# Antibody variants against a DUF6455 domain

A tryptophan on a helix, beside a phenylalanine and a proline, marks this site on a DUF6455 domain-containing protein from Rhodospirillales. Every structure and binding effect described here was computed, not measured.

Target: MYQMFPSGEAPQSPLMREAMKVHGVDGADVPDGLLRLANARCLKCQDADACFAWLTGKSDAGAYRWFCPNAKLFDGLPKTQKH

Starting Fv: VH: QVQLVQSGAEVKKPGSSVKVSCKASGGFSSDDAISWVRQAPGQGLEWMGWITLGNGKTNYAQKFQGRVIITADESSNTAYMELNSLKSEDTAVYYCAKIWIDVAETGGRYSTELKMIWGQGTMVTVSS VL: DIVLTQTPLSLPVSLGDQASISCRSSQSLQISKTLNMLHWYLQKPGQSPKLLIYKASNRASGVPDRFSGSGSGTDFTLKISRVEAEDLGVYFCSQIGFKNSMTFGAGTKLELK

Co-folded model of the target and the binder:
Amino acid sequence: MYQMFPSGEAPQSPLMREAMKVHGVDGADVPDGLLRLANARCLKCQDADACFAWLTGKSDAGAYRWFCPNAKLFDGLPKTQKH
Amino acid sequence: QVQLVQSGAEVKKPGSSVKVSCKASGGFSSDDAISWVRQAPGQGLEWMGWITLGNGKTNYAQKFQGRVIITADESSNTAYMELNSLKSEDTAVYYCAKIWIDVAETGGRYSTELKMIWGQGTMVTVSS
Amino acid sequence: DIVLTQTPLSLPVSLGDQASISCRSSQSLQISKTLNMLHWYLQKPGQSPKLLIYKASNRASGVPDRFSGSGSGTDFTLKISRVEAEDLGVYFCSQIGFKNSMTFGAGTKLELK
Repeated sequence: MYQMFPSGEAPQSPLMREAMKVHGVDGADVPDGLLRLANARCLKCQDADACFAWLTGKSDAGAYRWFCPNAKLFDGLPKTQKH
Repeated sequence: QVQLVQSGAEVKKPGSSVKVSCKASGGFSSDDAISWVRQAPGQGLEWMGWITLGNGKTNYAQKFQGRVIITADESSNTAYMELNSLKSEDTAVYYCAKIWIDVAETGGRYSTELKMIWGQGTMVTVSS
Repeated sequence: DIVLTQTPLSLPVSLGDQASISCRSSQSLQISKTLNMLHWYLQKPGQSPKLLIYKASNRASGVPDRFSGSGSGTDFTLKISRVEAEDLGVYFCSQIGFKNSMTFGAGTKLELK
């Protein structure tokens, strides 16, 4: 499903949404200020293509910690069960 | 200002253990890894393992699996590397290194800078 | 395990020479078209290693611009445009993160002829 946020509000990055899914992070469990910071980083990330390669399984799973501005956020947040 | 200060040189007998400490004067942060790397005399650098401070997870090089234990004590800002069943081939300088990333903005876009500092090294000599 | 192979193992130079050091990885260190997770260090005699280049081509803070890194995938090069006495020592390449590990090349000793 494809959606655009209302005008005047920054849209959620598709890459951040997918990264949260891969890490098992429910956005409802993340403080709003951290979500906005993380989203801003993803929207303007120089390494968006590296993020995409990681999310699609095209690169080594362990490397993201050393290139992703949000690696600490994803590693430190509570996980949900996904199936 | 962050410095890594390691414990002093040690002389050990074969079969014993050594525990080297690494204290961060500026403290540890949750996004740091503390890596242990050794260098035998006249040789190159050999990764032993690390601990990721955010989740306490350790990873060891296969060569050292079962002999090395890496820990961190956040209350004292000190990491430790313990190597068991020492042999003469374990004679080396043992380094700790703190590895982290900084978020950088260039031209309105975000990237990361890799950052690293190394301790001064601890000579461990294993001799009969 | 990832293996990093450096050539040459010893590189004799005169001051002012250009120097070139190669690092070849047993598997690709390329994450994307512009991102390669290969790093370079200098260890001067009696000192701890120091980071020179990160992500194949980015100079660490305080590193002179006579140092440059290039390459992608499995093949990487460190170049020194004009060697100075302070550049002598052992150069290592490394990777960080792949297979939740860290790996070093065997080193290249840059020394006077």

Numbering is sequential along each chain. Binder residues are marked VH or VL, and unmarked residues belong to the target.

Initially, both chains surrounded that tryptophan, W66. CDR-H3 reached across P69 to R41 and K44–Q46, while CDR-L1 covered F67, D47 and D49.

## 1. VH T112V, VL I96F

Combining VH T112V (CDR-H3) with VL I96F (CDR-L3) gave a predicted gain. Valine gave up threonine's hydrogen bond to the F67 backbone but still rested on F67 and P69. VL F96 put an aromatic ring against W66, where isoleucine had been. Either nonpolar contact could have helped, and the pair became the running best.

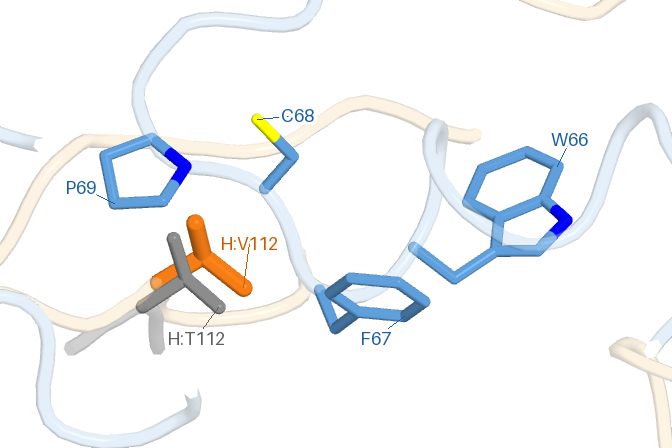
VH T112V beside W66, F67, C68 and P69, with the old side chain gray, the new one orange and target residues blue. The close-ups each come from a single predicted structure, whose polar contacts are dashed; the discussion ignores those that don't recur across predictions.

## 2. VH S30P, VL L35P

VH S30P (CDR-H1) and VL L35P (CDR-L1) were together predicted to be harmless, leaving the running best in place. VH position 30 only grazed R65, before and after. VL P35 retained leucine's contact with F67, suggesting that a smaller nonpolar residue sufficed.

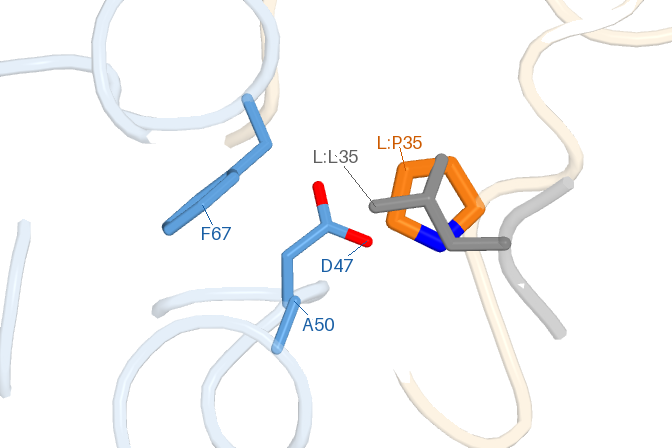
VL L35P with D47, A50 and F67.

## 3. VH Y110L, VH V112I

The CDR-H3 mutations VH Y110L and VH V112I were expected to reduce affinity sharply. Leucine still touched R41, K44 and P69, but tyrosine's backbone hydrogen bonds with K44 and Q46 disappeared, and VH I112 lost contact with F67. The loop probably sat less well, despite a new salt bridge from VH E105 to K44.

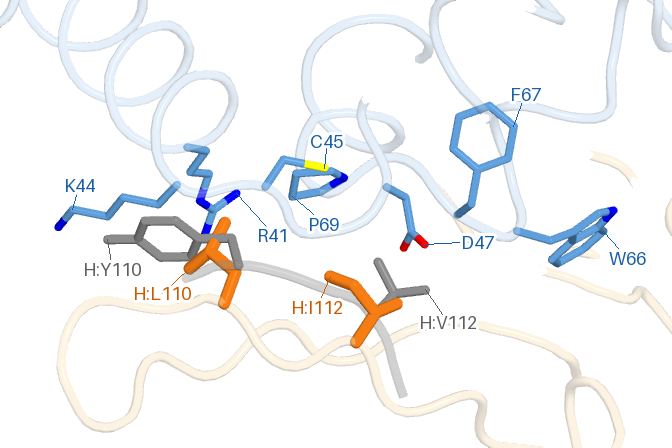
VH Y110L and V112I among R41, K44, C45, D47, W66, F67 and P69.

## 4. VH G108I, VH V112I

Pairing VH G108I with VH V112I, both in CDR-H3, produced a large predicted loss. VH position 108 remained marginal to K44. VH I112 added W66 to valine's contacts, while VH I101 lost its own contact with W66. Crowding, or the loss of glycine's backbone freedom, may have been responsible.

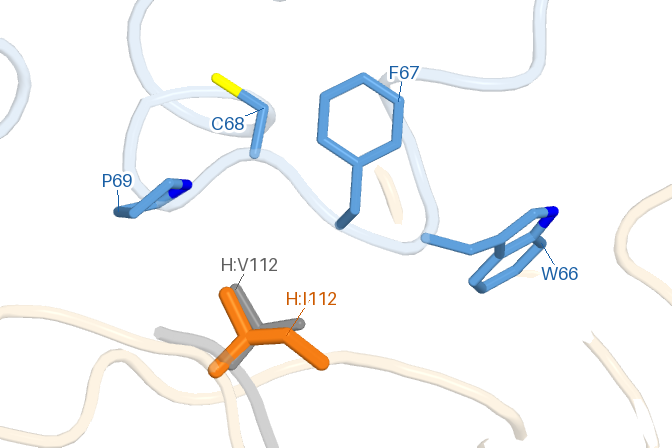
VH V112I next to W66, F67, C68 and P69.

## 5. VH D31G, VH R109N, VH Y110H, VL G97R

VH D31G (CDR-H1), VH R109N and Y110H (CDR-H3), and VL G97R (CDR-L3) were predicted to destabilize the complex severely. No reliable binding arrangement emerged. The mutations shortened the side chains meeting K72 and the R41–Q46 stretch and put a bulky cation near W66, so several causes were plausible.

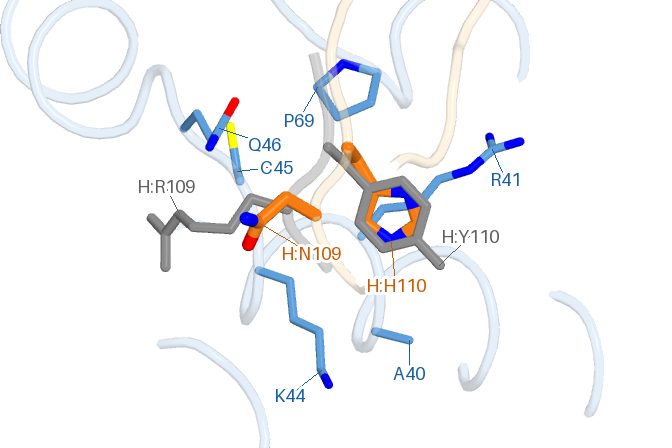
VH Y110H and R109N with A40, R41, K44, C45, Q46 and P69.

## 6. VH Y110R, VH S111D

With VH Y110R and VH S111D in CDR-H3, the variant was expected to be a much weaker binder. Its position on the target was uncertain. Arginine brought positive charge to where tyrosine had met R41 and K44, and aspartate replaced a serine touching Q46, next to acidic D47. Either could have been repelled.

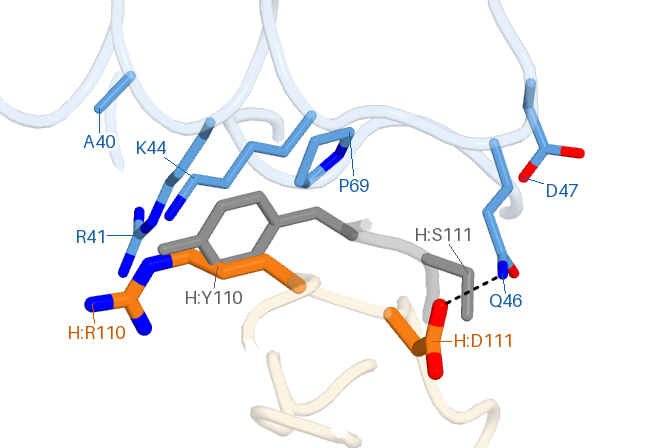
VH Y110R and S111D near A40, R41, K44, Q46, D47 and P69.

## 7. VH V112E, VL S32D

VH V112E (CDR-H3) plus VL S32D (CDR-L1) was predicted to be very harmful. The complex could not be modelled with confidence. Valine had lain against F67 and P69, a costly place to bury a charge, and serine had touched D49, which would likely repel an aspartate.

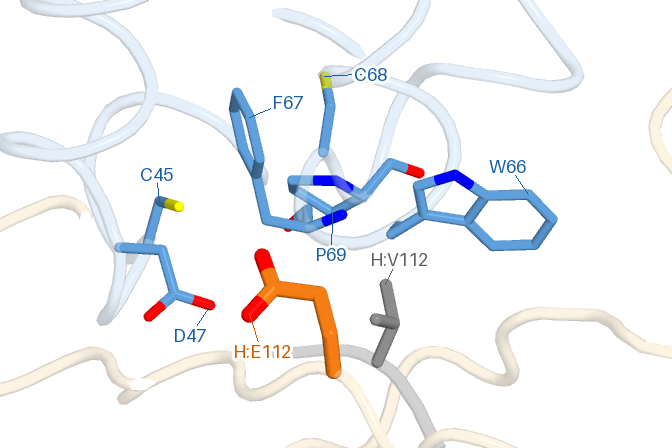
VH V112E amid C45, D47, W66, F67, C68 and P69.

## 8. VH D31L, VH I99G, VH S111D, VH V112N

VH D31L (CDR-H1), with VH I99G, S111D and V112N (CDR-H3), led to a large predicted loss. No dependable structure resulted. Glycine removed a side chain from W66, asparagine offered a polar amide to F67 and P69, and leucine replaced the acid beside K72. Aspartate again replaced the serine at Q46, though its own effect remained unknown.

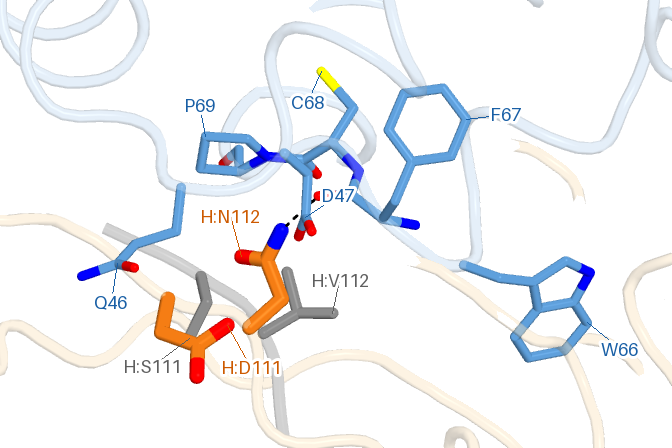
VH V112N and S111D with Q46, D47, W66, F67, C68 and P69.

## 9. VH S30Q, VH Y110R, VL L35S, VL F98M

VH S30Q (CDR-H1), VH Y110R (CDR-H3), VL L35S (CDR-L1) and VL F98M (CDR-L3) were together expected to reduce affinity. Arginine preserved the backbone bonds with K44 and Q46 but lost P69. VL S35 traded contact with F67 for a hydrogen bond to D47, VH Q30 bonded to the D75 backbone, and VL position 98 stayed peripheral. The new polar bonds apparently did not repay the lost nonpolar contacts.

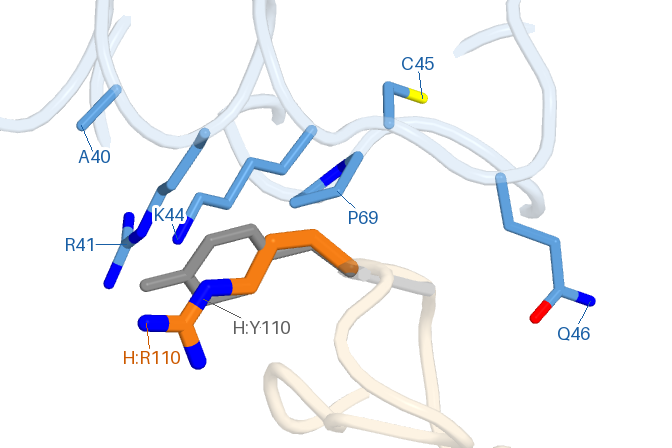
VH Y110R alongside A40, R41, K44, C45, Q46 and P69.

## 10. VH Y110P, VH V112F

Introducing VH Y110P and VH V112F into CDR-H3 was predicted to destabilize the complex greatly. The binder's placement was unresolved. Proline lacks the amide hydrogen used in backbone pairing, which tyrosine had made with K44 and Q46, and phenylalanine may have overfilled valine's space by F67 and P69.

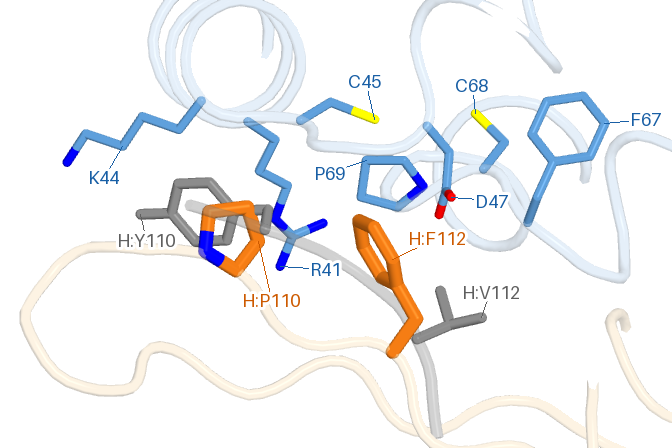
VH Y110P and V112F with R41, K44, C45, D47, F67, C68 and P69.

## 11. VH I99L, VH T106V

VH I99L and VH T106V, both in CDR-H3, left predicted affinity essentially unchanged and were not kept. Leucine met W66 as the similarly sized isoleucine had, and VH position 106 still only brushed Q46.

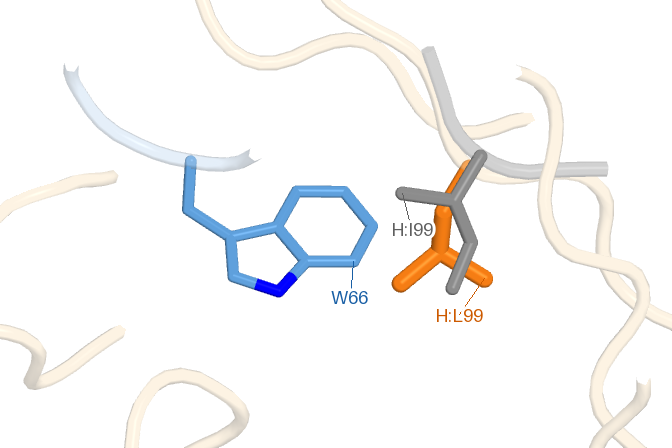
VH I99L beside W66.

## 12. VH A33Y, VH R109Y

VH A33Y (CDR-H1) with VH R109Y (CDR-H3) was expected to enhance affinity and became the running best. VH Y33 extended alanine's contact with W66 to R65, though VH T52 lost R65 and VH I101 lost W66. VH Y109 stayed against K44 and Q46, without arginine's hydrogen bond to the C45 backbone. Broader aromatic coverage, or less positive charge beside K44, could explain the result.

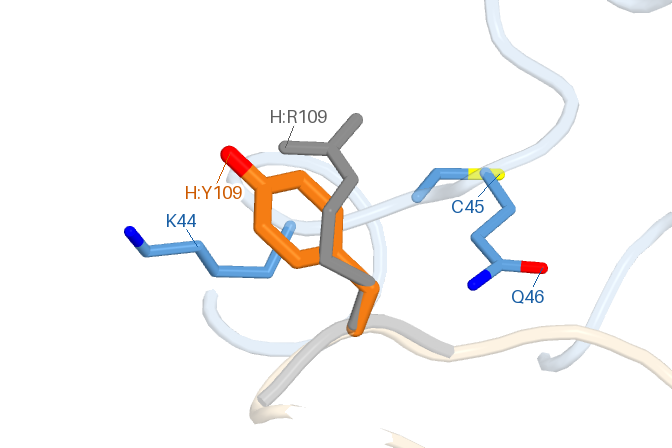
VH R109Y next to K44, C45 and Q46.

## 13. VH I99W, VL L35H

The variant carrying VH I99W (CDR-H3) and VL L35H (CDR-L1) was expected to be a weaker binder. Tryptophan kept the W66 contact but may have been too bulky among its neighbours. Histidine left F67 for A50 and a hydrogen bond with D47, resembling the exchange in variant 9.

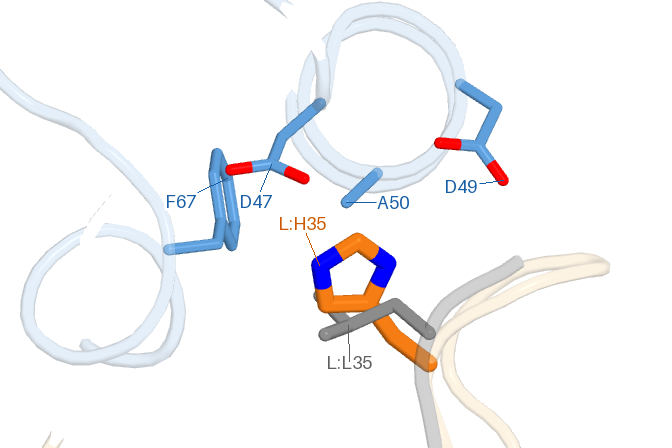
VL L35H among D47, D49, A50 and F67.

## 14. VH I101T, VH V112T, VL K55Y, VL F98E

VH I101T and V112T (CDR-H3), VL K55Y (CDR-L2) and VL F98E (CDR-L3) were predicted to stabilize the complex, making a new running best. VH T101 kept its backbone bond to K72, touched W66 and bonded to the R65 backbone. The restored VH T112 exchanged P69 for W66, also bonding to its backbone. VL Y55 preserved lysine's bond to the W66 backbone, and VL position 98 remained barely in reach of D60. Small hydroxyl-bearing side chains may have suited this exposed backbone, although no mutation was tested alone.

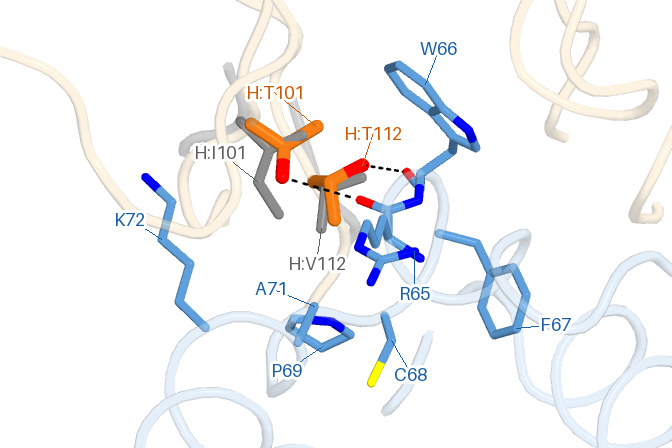
VH V112T and I101T with R65, W66, F67, C68, P69, A71 and K72.

## 15. VH Y33L, VH Y110Q, VL M37L, VL Y55L

VH Y33L (CDR-H1), VH Y110Q (CDR-H3), VL M37L (CDR-L1) and VL Y55L (CDR-L2) brought a large predicted loss. VH L33 lost R65, and VH Q110 lost P69 while keeping its backbone bonds. Both VL leucines scarcely reached W66, and tyrosine's hydrogen bond to its backbone was gone. Thinner coverage of W66 and P69 probably contributed, as may the loss of the salt bridge between VH D102 and K72.

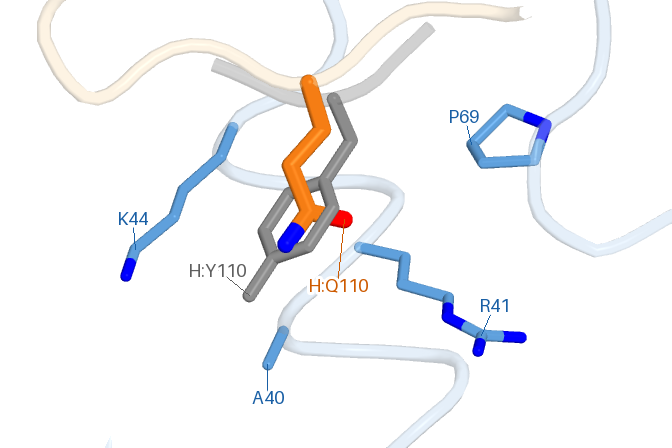
VH Y110Q near A40, R41, K44 and P69.

## 16. VH V103F, VH L114Y, VL L35Y, VL N100T

VH V103F and L114Y (CDR-H3), VL L35Y (CDR-L1) and VL N100T (CDR-L3) were predicted to be strongly harmful. The rings kept their predecessors' partners: R41 and P69 for VH F103, W66 for VH Y114, and D47 and F67 for VL Y35. However, VH Y110 lost its bond with Q46 and VH D102 its salt bridge to K72, suggesting that the added bulk displaced CDR-H3. VL T100 also lacked asparagine's hydrogen bond to D60.

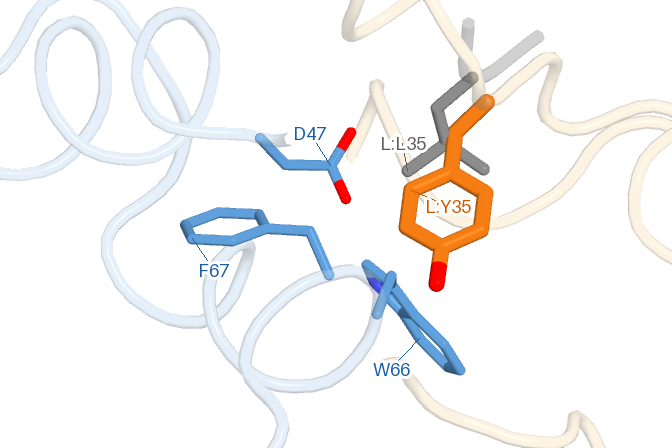
VL L35Y beside D47, W66 and F67.

## What the predictions favor at this site

Variant 14 was best overall, with a confidently modelled interface and a large predicted gain over the start. It carried VH A33Y, I101T and R109Y, and VL K55Y, I96F and F98E.

Final Fv: VH: QVQLVQSGAEVKKPGSSVKVSCKASGGFSSDDYISWVRQAPGQGLEWMGWITLGNGKTNYAQKFQGRVIITADESSNTAYMELNSLKSEDTAVYYCAKIWTDVAETGGYYSTELKMIWGQGTMVTVSS VL: DIVLTQTPLSLPVSLGDQASISCRSSQSLQISKTLNMLHWYLQKPGQSPKLLIYYASNRASGVPDRFSGSGSGTDFTLKISRVEAEDLGVYFCSQFGEKNSMTFGAGTKLELK

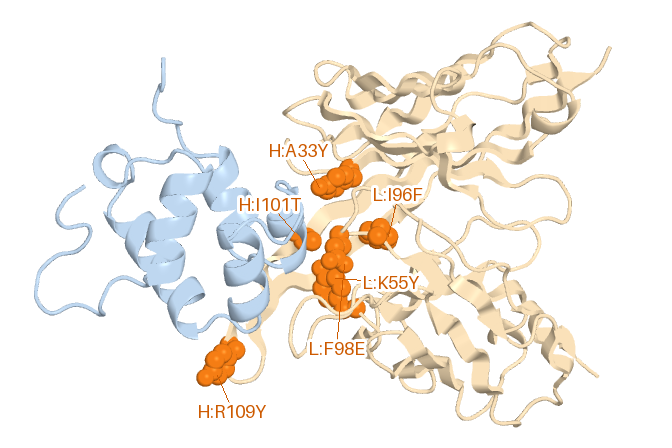
The final complex, with the target pale blue, the binder pale orange and side chains that differ from the start as orange spheres.

The predictions favored enclosing W66 with aromatics (VH Y33, VH W50, VL F96) and medium nonpolar side chains (VH I99 or L99, VH L114, VL M37). Hydroxyls at VH 101, VH 112 and VL 55 could then bond to the R65–W66 backbone.

They also favored tyrosine at VH 110, covering R41, K44 and P69 while pairing with the K44–Q46 backbone. Every variant replacing it had a predicted loss, as did every variant with anything but threonine or valine at VH 112. Leucine or proline at VL 35 suited F67, and VH D102 supplied a countercharge for K72.

Since mutations always came in groups, these preferences remained inferences. The predictions argued against acids at VH 111, VH 112 or VL 32, large rings at VH 99, 103 or 114, and trading contact with F67 or P69 for peripheral hydrogen bonds.